# Fitting a nanobody to the helices and terminal strand of a Crp-type domain

How can a binder grip a surface where small hydrophobic patches lie among charged side chains? That was the problem posed by this site on an HTH crp-type domain-containing protein from Eubacteriales. Leucine and valine sat among lysine, arginine, aspartate and glutamate, along with exposed backbone groups, and burying such polar groups is costly unless they find partners.

Target sequence: MLNIVSMKNISLTQKIEFTSKRTTREKLLAYLATEAKKSGSSHFCIPFNRQELADYLSVERSAMSAELSKLRDDGVLKFHKNQFDLL

Starting nanobody: QVQLVESGGGLVQAGASLRLSCAASGSGLNSPLSAMGWYRQAPGKQRELVAAISHSGDSTNYADSVKGRFTISRDRAKNMVYLQMNSLKPEDTAVYYCNFRVILGYRLLRSWGQGTQVTVSS

The structures and outcomes here came from computation, so every effect on binding is a plausible prediction that no experiment has checked. Residues are numbered sequentially along each chain, without an antibody numbering scheme. All mutations were in the binder, and each round was compared with the parent sequence, meaning the best design up to that point.

## CDR2 and the target's loop and strand

In round 1, Asp58→Val in CDR2 made the modelled interface deteriorate. The aspartate had hydrogen-bonded to Ser41 in a target loop. Valine, whose side chain cannot do so, found no lasting partner, and binder Ser59 and Arg101 lost contact with target Leu87 and Val76, respectively.

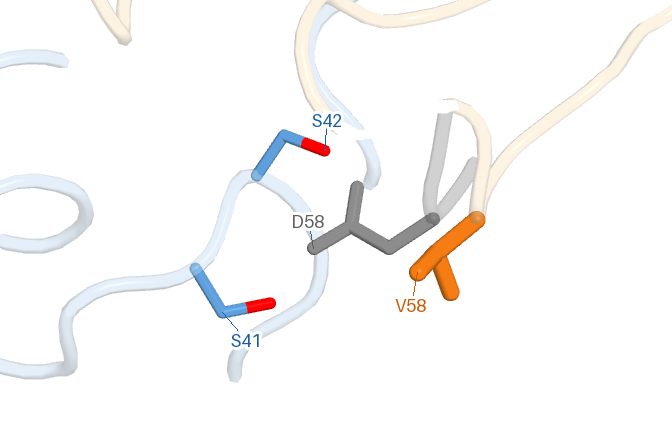
Asp58→Val near target Ser41 and Ser42, with the old side chain in gray, the new one in orange and target residues in blue. Here and below, any dashes link polar atoms that lie close in one sampled model; the discussion ignores those that don't recur across predictions.

Round 2 tried Ser59→Arg, which scored below the parent sequence. Serine had hydrogen-bonded to target Asp85 and rested against Leu87. Arginine formed a salt bridge with Asp85 and reached His43, but binder Asp58 lost its hydrogen bond and Arg101 came away from target Val76 and Leu87. The long side chain probably disturbed more than its ion pair repaid.

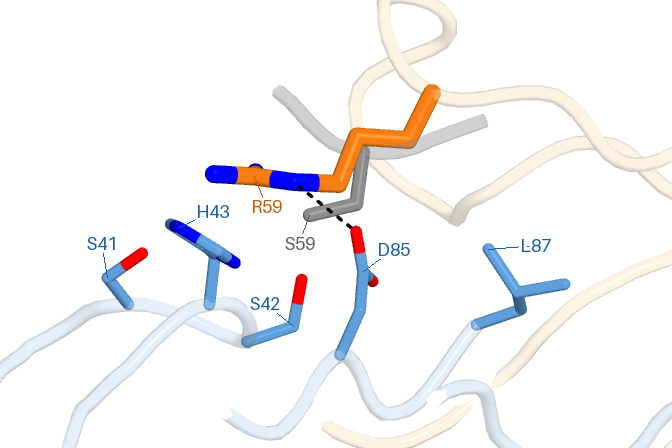
Ser59→Arg with target Ser41, Ser42, His43, Asp85 and Leu87.

Round 3 combined Asp58→Pro with Arg110→Val in CDR3, and the modelled interface deteriorated. Neither new residue engaged the target, so the hydrogen bonds to target Ser41 and the Asp74 backbone both disappeared. The cost could not be divided between the mutations.

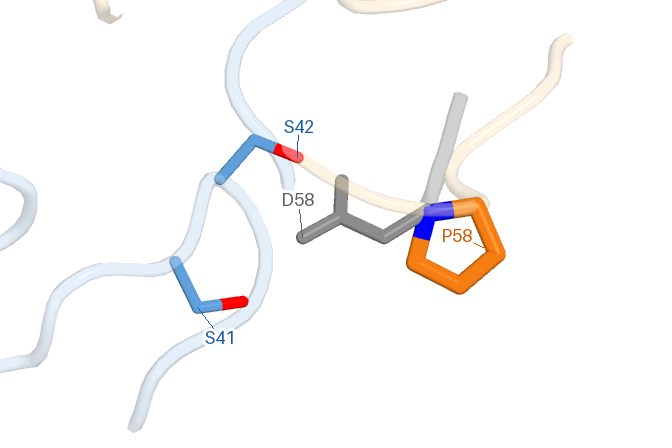
Asp58→Pro beside target Ser41 and Ser42.

Asp58→Gly, in round 4, also scored below the parent sequence. The bond to target Ser41 vanished, as did binder Ser59's contact with target Leu87. Since glycine adds no bulk, crowding was an unlikely cause; aspartate may have helped through its polarity or by shaping CDR2.

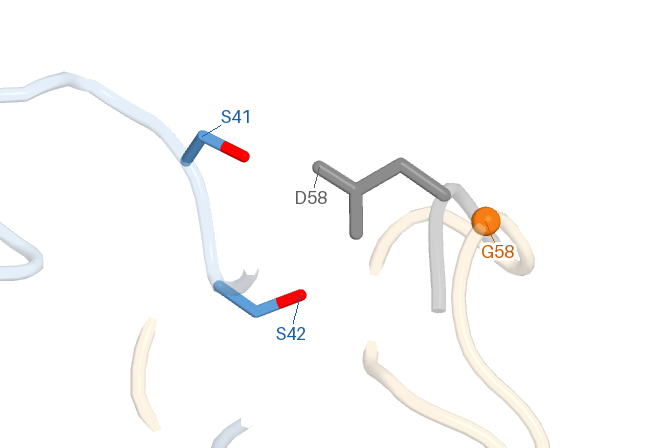
Asp58→Gly beside target Ser41 and Ser42.

## CDR3 and its neighbours along the helices

With Tyr106→Lys in round 5, the modelled interface deteriorated. The CDR3 tyrosine had lain against target Arg22 and Glu26. Lysine still touched Glu26 but brought a positive charge close to Arg22, so repulsion and the loss of a flat ring were both plausible causes.

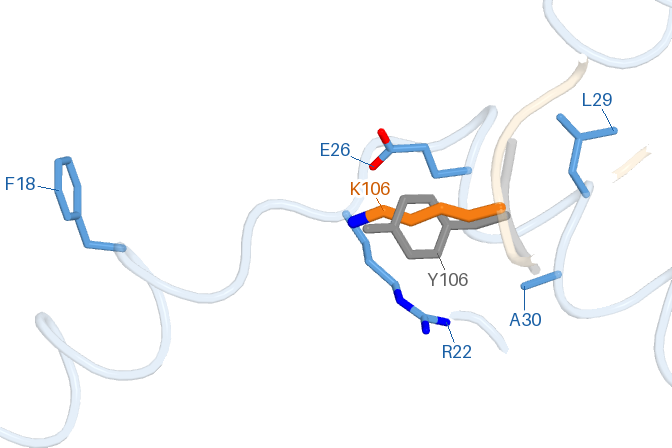
Tyr106→Lys among target Phe18, Arg22, Glu26, Leu29 and Ala30.

Round 6 paired Ser59→His with Ile103→Lys and scored far below the parent sequence. Ser59 had bonded to target Asp85, and Ile103 of CDR3 had rested on target Leu86. The variant could not be placed reliably on the target, leaving no new contacts to read. A charge among hydrophobic residues or extra bulk at 59 could have been responsible.

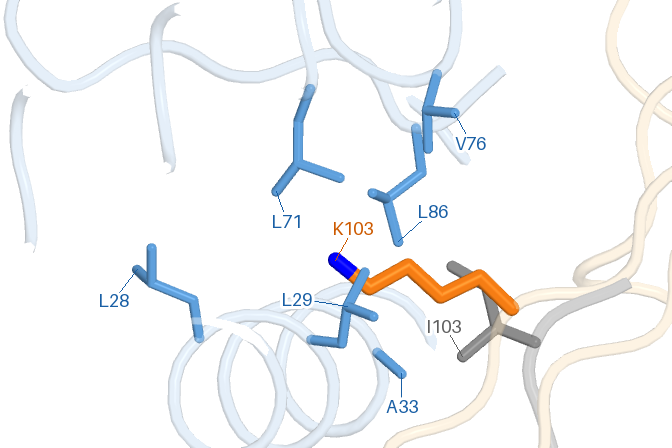
Ile103→Lys, with the variant overlaid on the parent's pose, near target Leu29, Ala33, Val76 and Leu86.

Round 7 brought Arg110→Tyr, and the modelled interface deteriorated sharply. Arginine's hydrogen bond to the backbone of target Asp74 gave way to a ring that only grazed Arg25 and Val76. Binder Asp58 and Ser59 lost contacts too, suggesting that the rigid ring unsettled the wider fit.

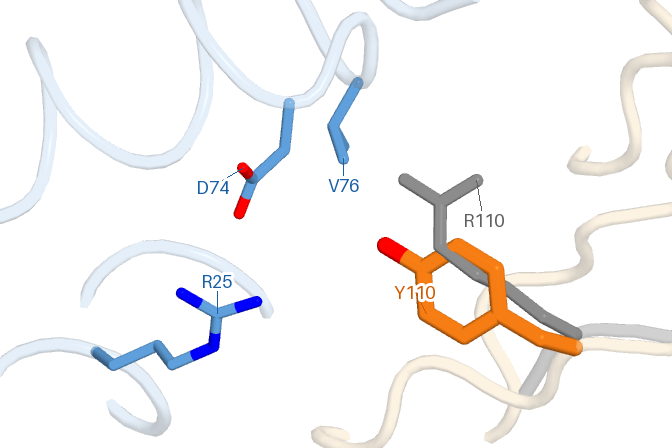
Arg110→Tyr near target Arg25, Asp74 and Val76.

Tyr106→Phe scored about level with the parent sequence in round 8 and was not kept. Phenylalanine covered target Arg22 and Glu26 as tyrosine had, while binder Arg110 gained a salt bridge to target Asp74. The ring apparently mattered more than its hydroxyl.

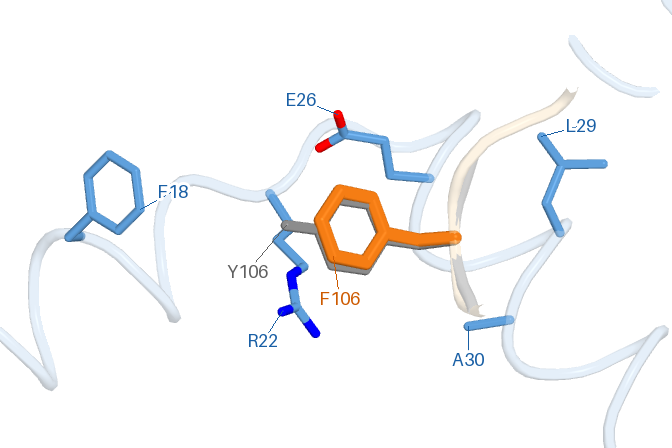
Tyr106→Phe with target Arg22, Glu26 and their neighbours.

## The chain end and the loop around Gly40

In round 9, Arg101→Tyr in CDR3 scored far below the parent sequence. Like arginine, tyrosine touched target Val76 and Leu87, the terminal residue, and bonded to the Leu87 backbone. It even added a hydrogen bond to the Gly75 backbone. These local contacts did not explain the drop, although binder Asp58 and Ser59 lost interactions elsewhere.

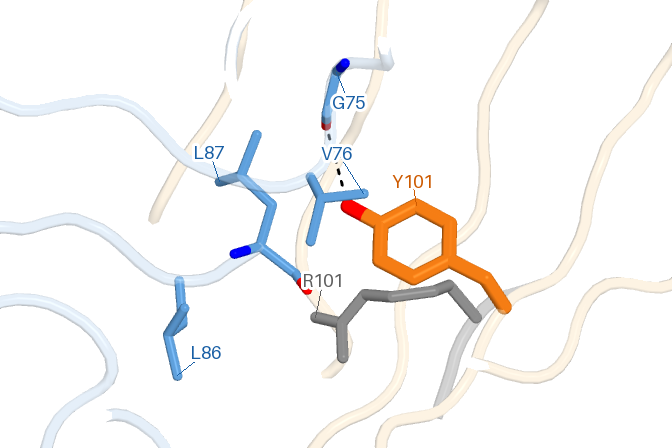
Arg101→Tyr with target Gly75, Val76, Leu86 and Leu87.

Round 10 introduced Ser54→Asp in CDR2, leaving the modelled interface essentially unchanged, and the parent sequence stayed. Serine had only brushed target Ser42, Leu86 and Leu87, whereas aspartate hydrogen-bonded to Ser42. Binder Asp58 lost its bond to target Ser41 and Ser59 lost packing, so gains and losses may have cancelled.

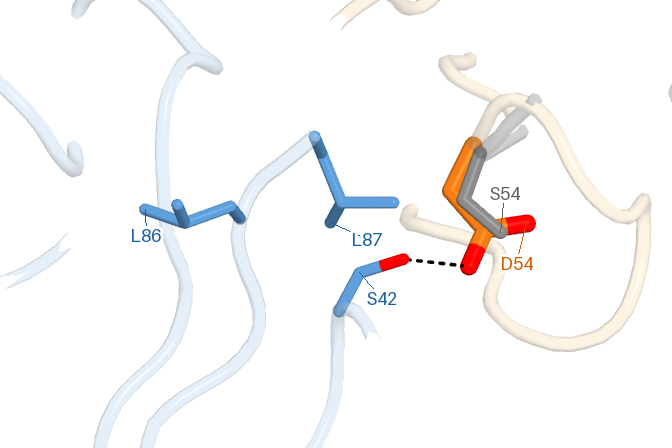
Ser54→Asp near target Ser42, Leu86 and Leu87.

With Pro32→Ile in CDR1, the modelled interface improved, and this round 11 design became the parent sequence. Proline had made no persistent contact. Isoleucine settled against target Gly40 and Ser41, where the absence of a glycine side chain lets a hydrophobic group approach the backbone. Binder Ile103 also reached target Leu29. Asp58's bond to target Ser41 was lost again, so that bond was evidently not indispensable.

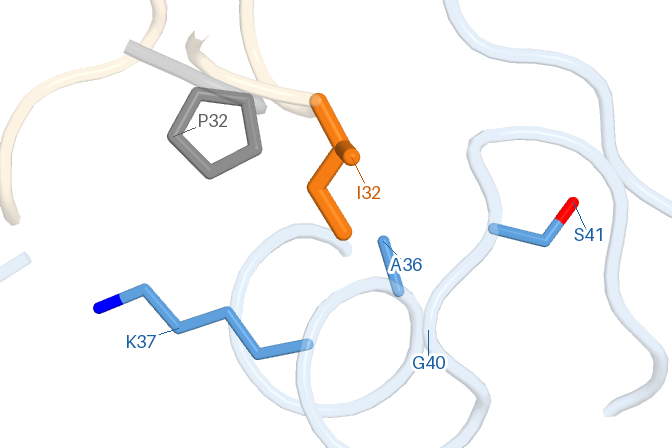
Pro32→Ile beside target Ala36, Lys37, Gly40 and Ser41.

Round 12 tested Ile32→Arg, which scored far below the new parent sequence. Arginine gave up the packing on target Gly40 and Ser41 and found nothing in its place. Proline had lacked that packing too, so the size of the drop hinted at a further penalty, perhaps from placing positive charge near target Lys37.

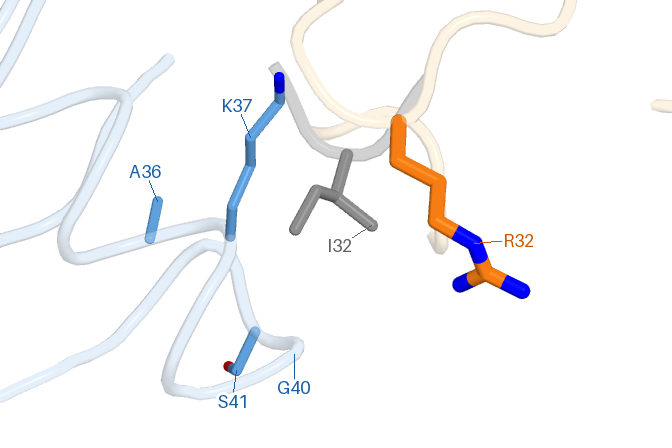
Ile32→Arg beside target Ala36, Lys37, Gly40 and Ser41.

In round 13, Ala35→Gly in CDR1 scored above the parent sequence and was carried forward. Alanine had pressed on target Leu87, which glycine scarcely reached. However, binder Ala52 now met target Gly75 and Leu87, and Ser54 also met Leu87, while Asn61 let go of it. Removing a methyl group seemed to let the target's terminal leucine nestle against a different part of the binder.

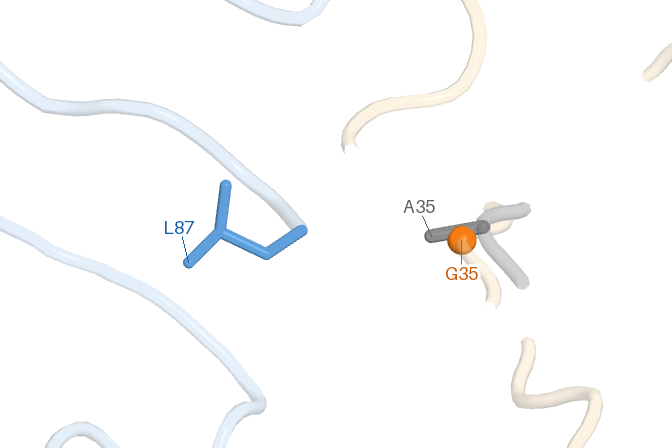
Ala35→Gly next to target Leu87.

Round 14 joined Thr60→Ser in CDR2 with Arg101→His; the modelled interface improved, and both entered the parent sequence. Serine preserved the main-chain hydrogen bond to target Lys78, which needs no particular side chain. Histidine kept the bond to the backbone of target Leu87 but shed arginine's packing on Val76 and Leu87. The contacts offered no clear reason for the gain, and neither mutation was tested alone.

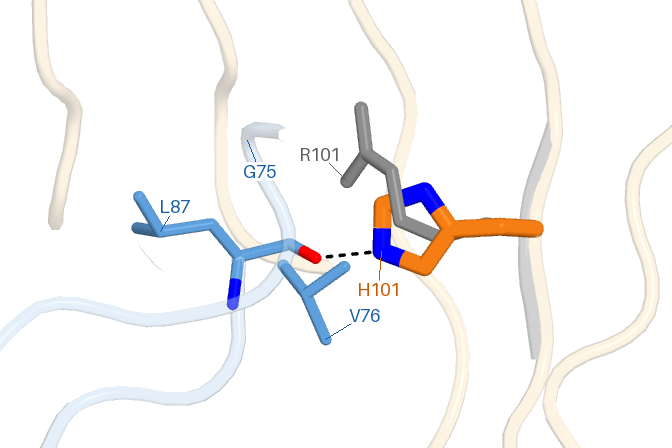
Arg101→His with target Gly75, Val76 and Leu87.

## Across the three binding loops

Round 15 made Arg107→Lys and Leu108→Pro in CDR3, and the modelled interface deteriorated badly. Position 107 only skimmed target Leu29 before and after. Leu108 had covered target Val76, whereas proline lay against Leu29, and binder Ile103 lost touch with target Ala33. Proline's restricted backbone may have reshaped the loop, although the lysine could not be excluded as a cause.

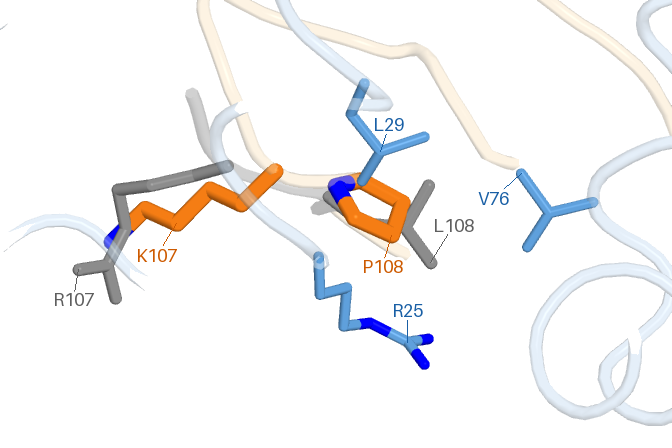
Arg107→Lys and Leu108→Pro near target Arg25, Leu29 and Val76.

Ser59→Gly, in round 16, made no appreciable difference to the modelled interface and was set aside. Serine by then hydrogen-bonded to target Lys78 and Asp85, while glycine merely brushed Leu87. Taken with the arginine and histidine variants, this suggested that small size mattered more here than hydrogen bonding.

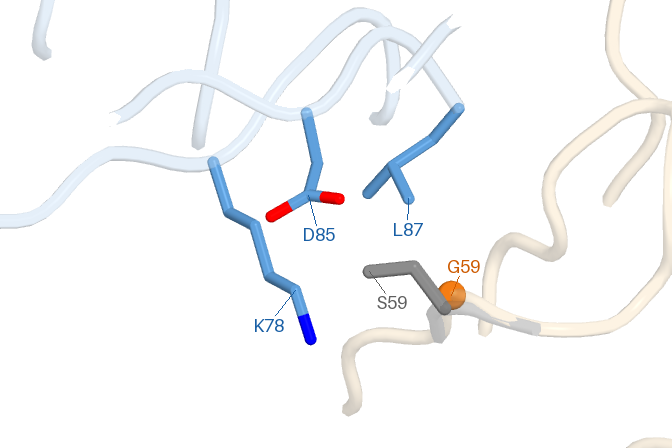
Ser59→Gly near target Lys78, Asp85 and Leu87.

Round 17 applied Ile32→Pro and Gly35→Ala, and the design scored below the parent sequence. Proline abandoned target Gly40 and Ser41 and only grazed Ser42. Alanine regained target Leu87, while binder Ala52 and Ser54 lost it. This double reversal agreed with rounds 11 and 13.

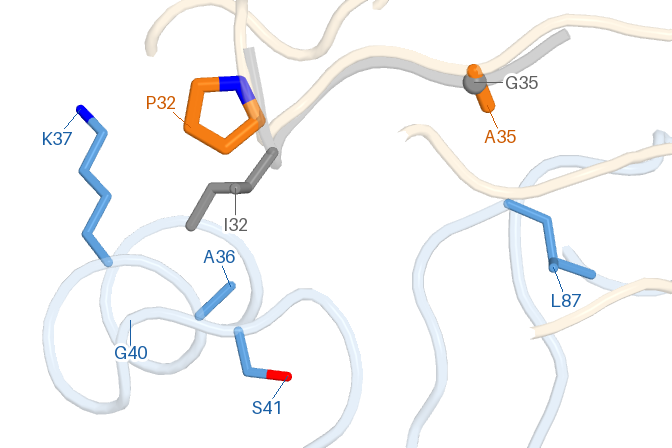
Ile32→Pro and Gly35→Ala with target Ala36, Lys37, Gly40, Ser41 and Leu87.

In round 18, Arg110→Gln scored on a par with the parent sequence, which was retained. The bond to the backbone of target Asp74 disappeared with nothing replacing it. That bond was therefore dispensable in this parent, and its loss alone seemed a poor explanation for tyrosine's large penalty.

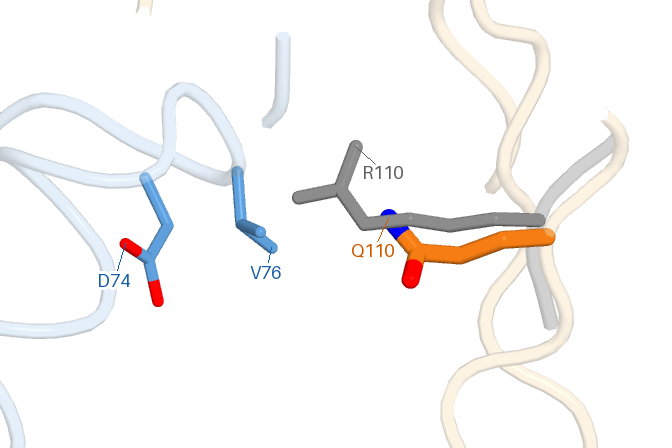
Arg110→Gln near target Asp74 and Val76.

Round 19 placed Ser56→Leu in CDR2; the modelled interface stayed much the same, and the mutation was not adopted. Serine had been at the fringe of target Ser42, and leucine made no sustained contact, so its extra hydrophobic surface apparently went unused.

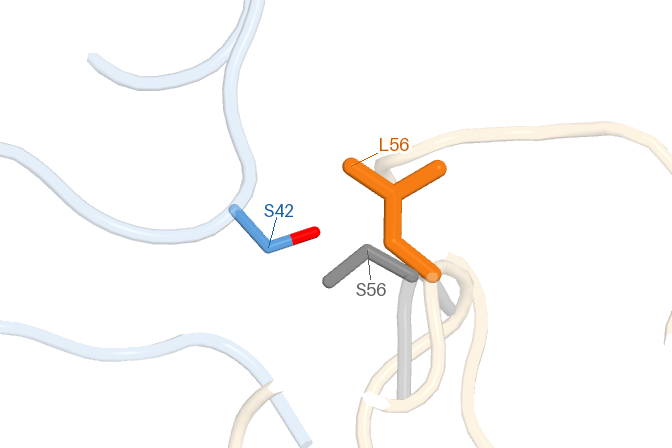
Ser56→Leu near target Ser42.

## The whole interface

The best design was the one from round 14, carrying Pro32→Ile, Ala35→Gly, Thr60→Ser and Arg101→His. It scored far above the starting nanobody, and its interface was predicted with confidence.

Final nanobody: QVQLVESGGGLVQAGASLRLSCAASGSGLNSILSGMGWYRQAPGKQRELVAAISHSGDSSNYADSVKGRFTISRDRAKNMVYLQMNSLKPEDTAVYYCNFHVILGYRLLRSWGQGTQVTVSS

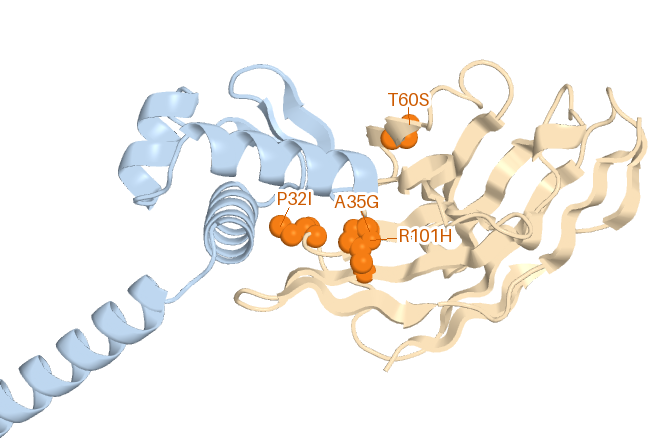
The final complex, with the target in pale blue, the binder in pale orange and side chains that differ from the start as orange spheres.

The predictions favored close, mostly uncharged packing. In CDR1, that meant a branched hydrophobic residue at 32 against target Gly40 and Ser41, and glycine at 35, which appeared to let binder Ala52 and Ser54 meet target Leu87. In CDR3, it meant an aromatic ring at 106 over target Arg22 and Glu26. Binder Ile103 covered target Leu29, Ala33 and Leu86, and Leu108 covered Val76; both looked worth keeping, though each was changed only as part of a pair.

Hydrogen bonds ran from binder Tyr39 and His101 to the backbones of target Asp74 and Leu87, and from the main chain of binder Ser60 to target Lys78. The predictions preferred a small residue at binder position 59 and aspartate at 58, at least in the starting design, and accepted either arginine or glutamine at 110. They disfavored arginine at 32 or 59, lysine at 106 and tyrosine at 101 or 110, and cast suspicion on lysine at 103 and proline at 108. Above all, they favored side chains that fitted without displacing their neighbours, since a new salt bridge or hydrogen bond did not by itself bring an improvement.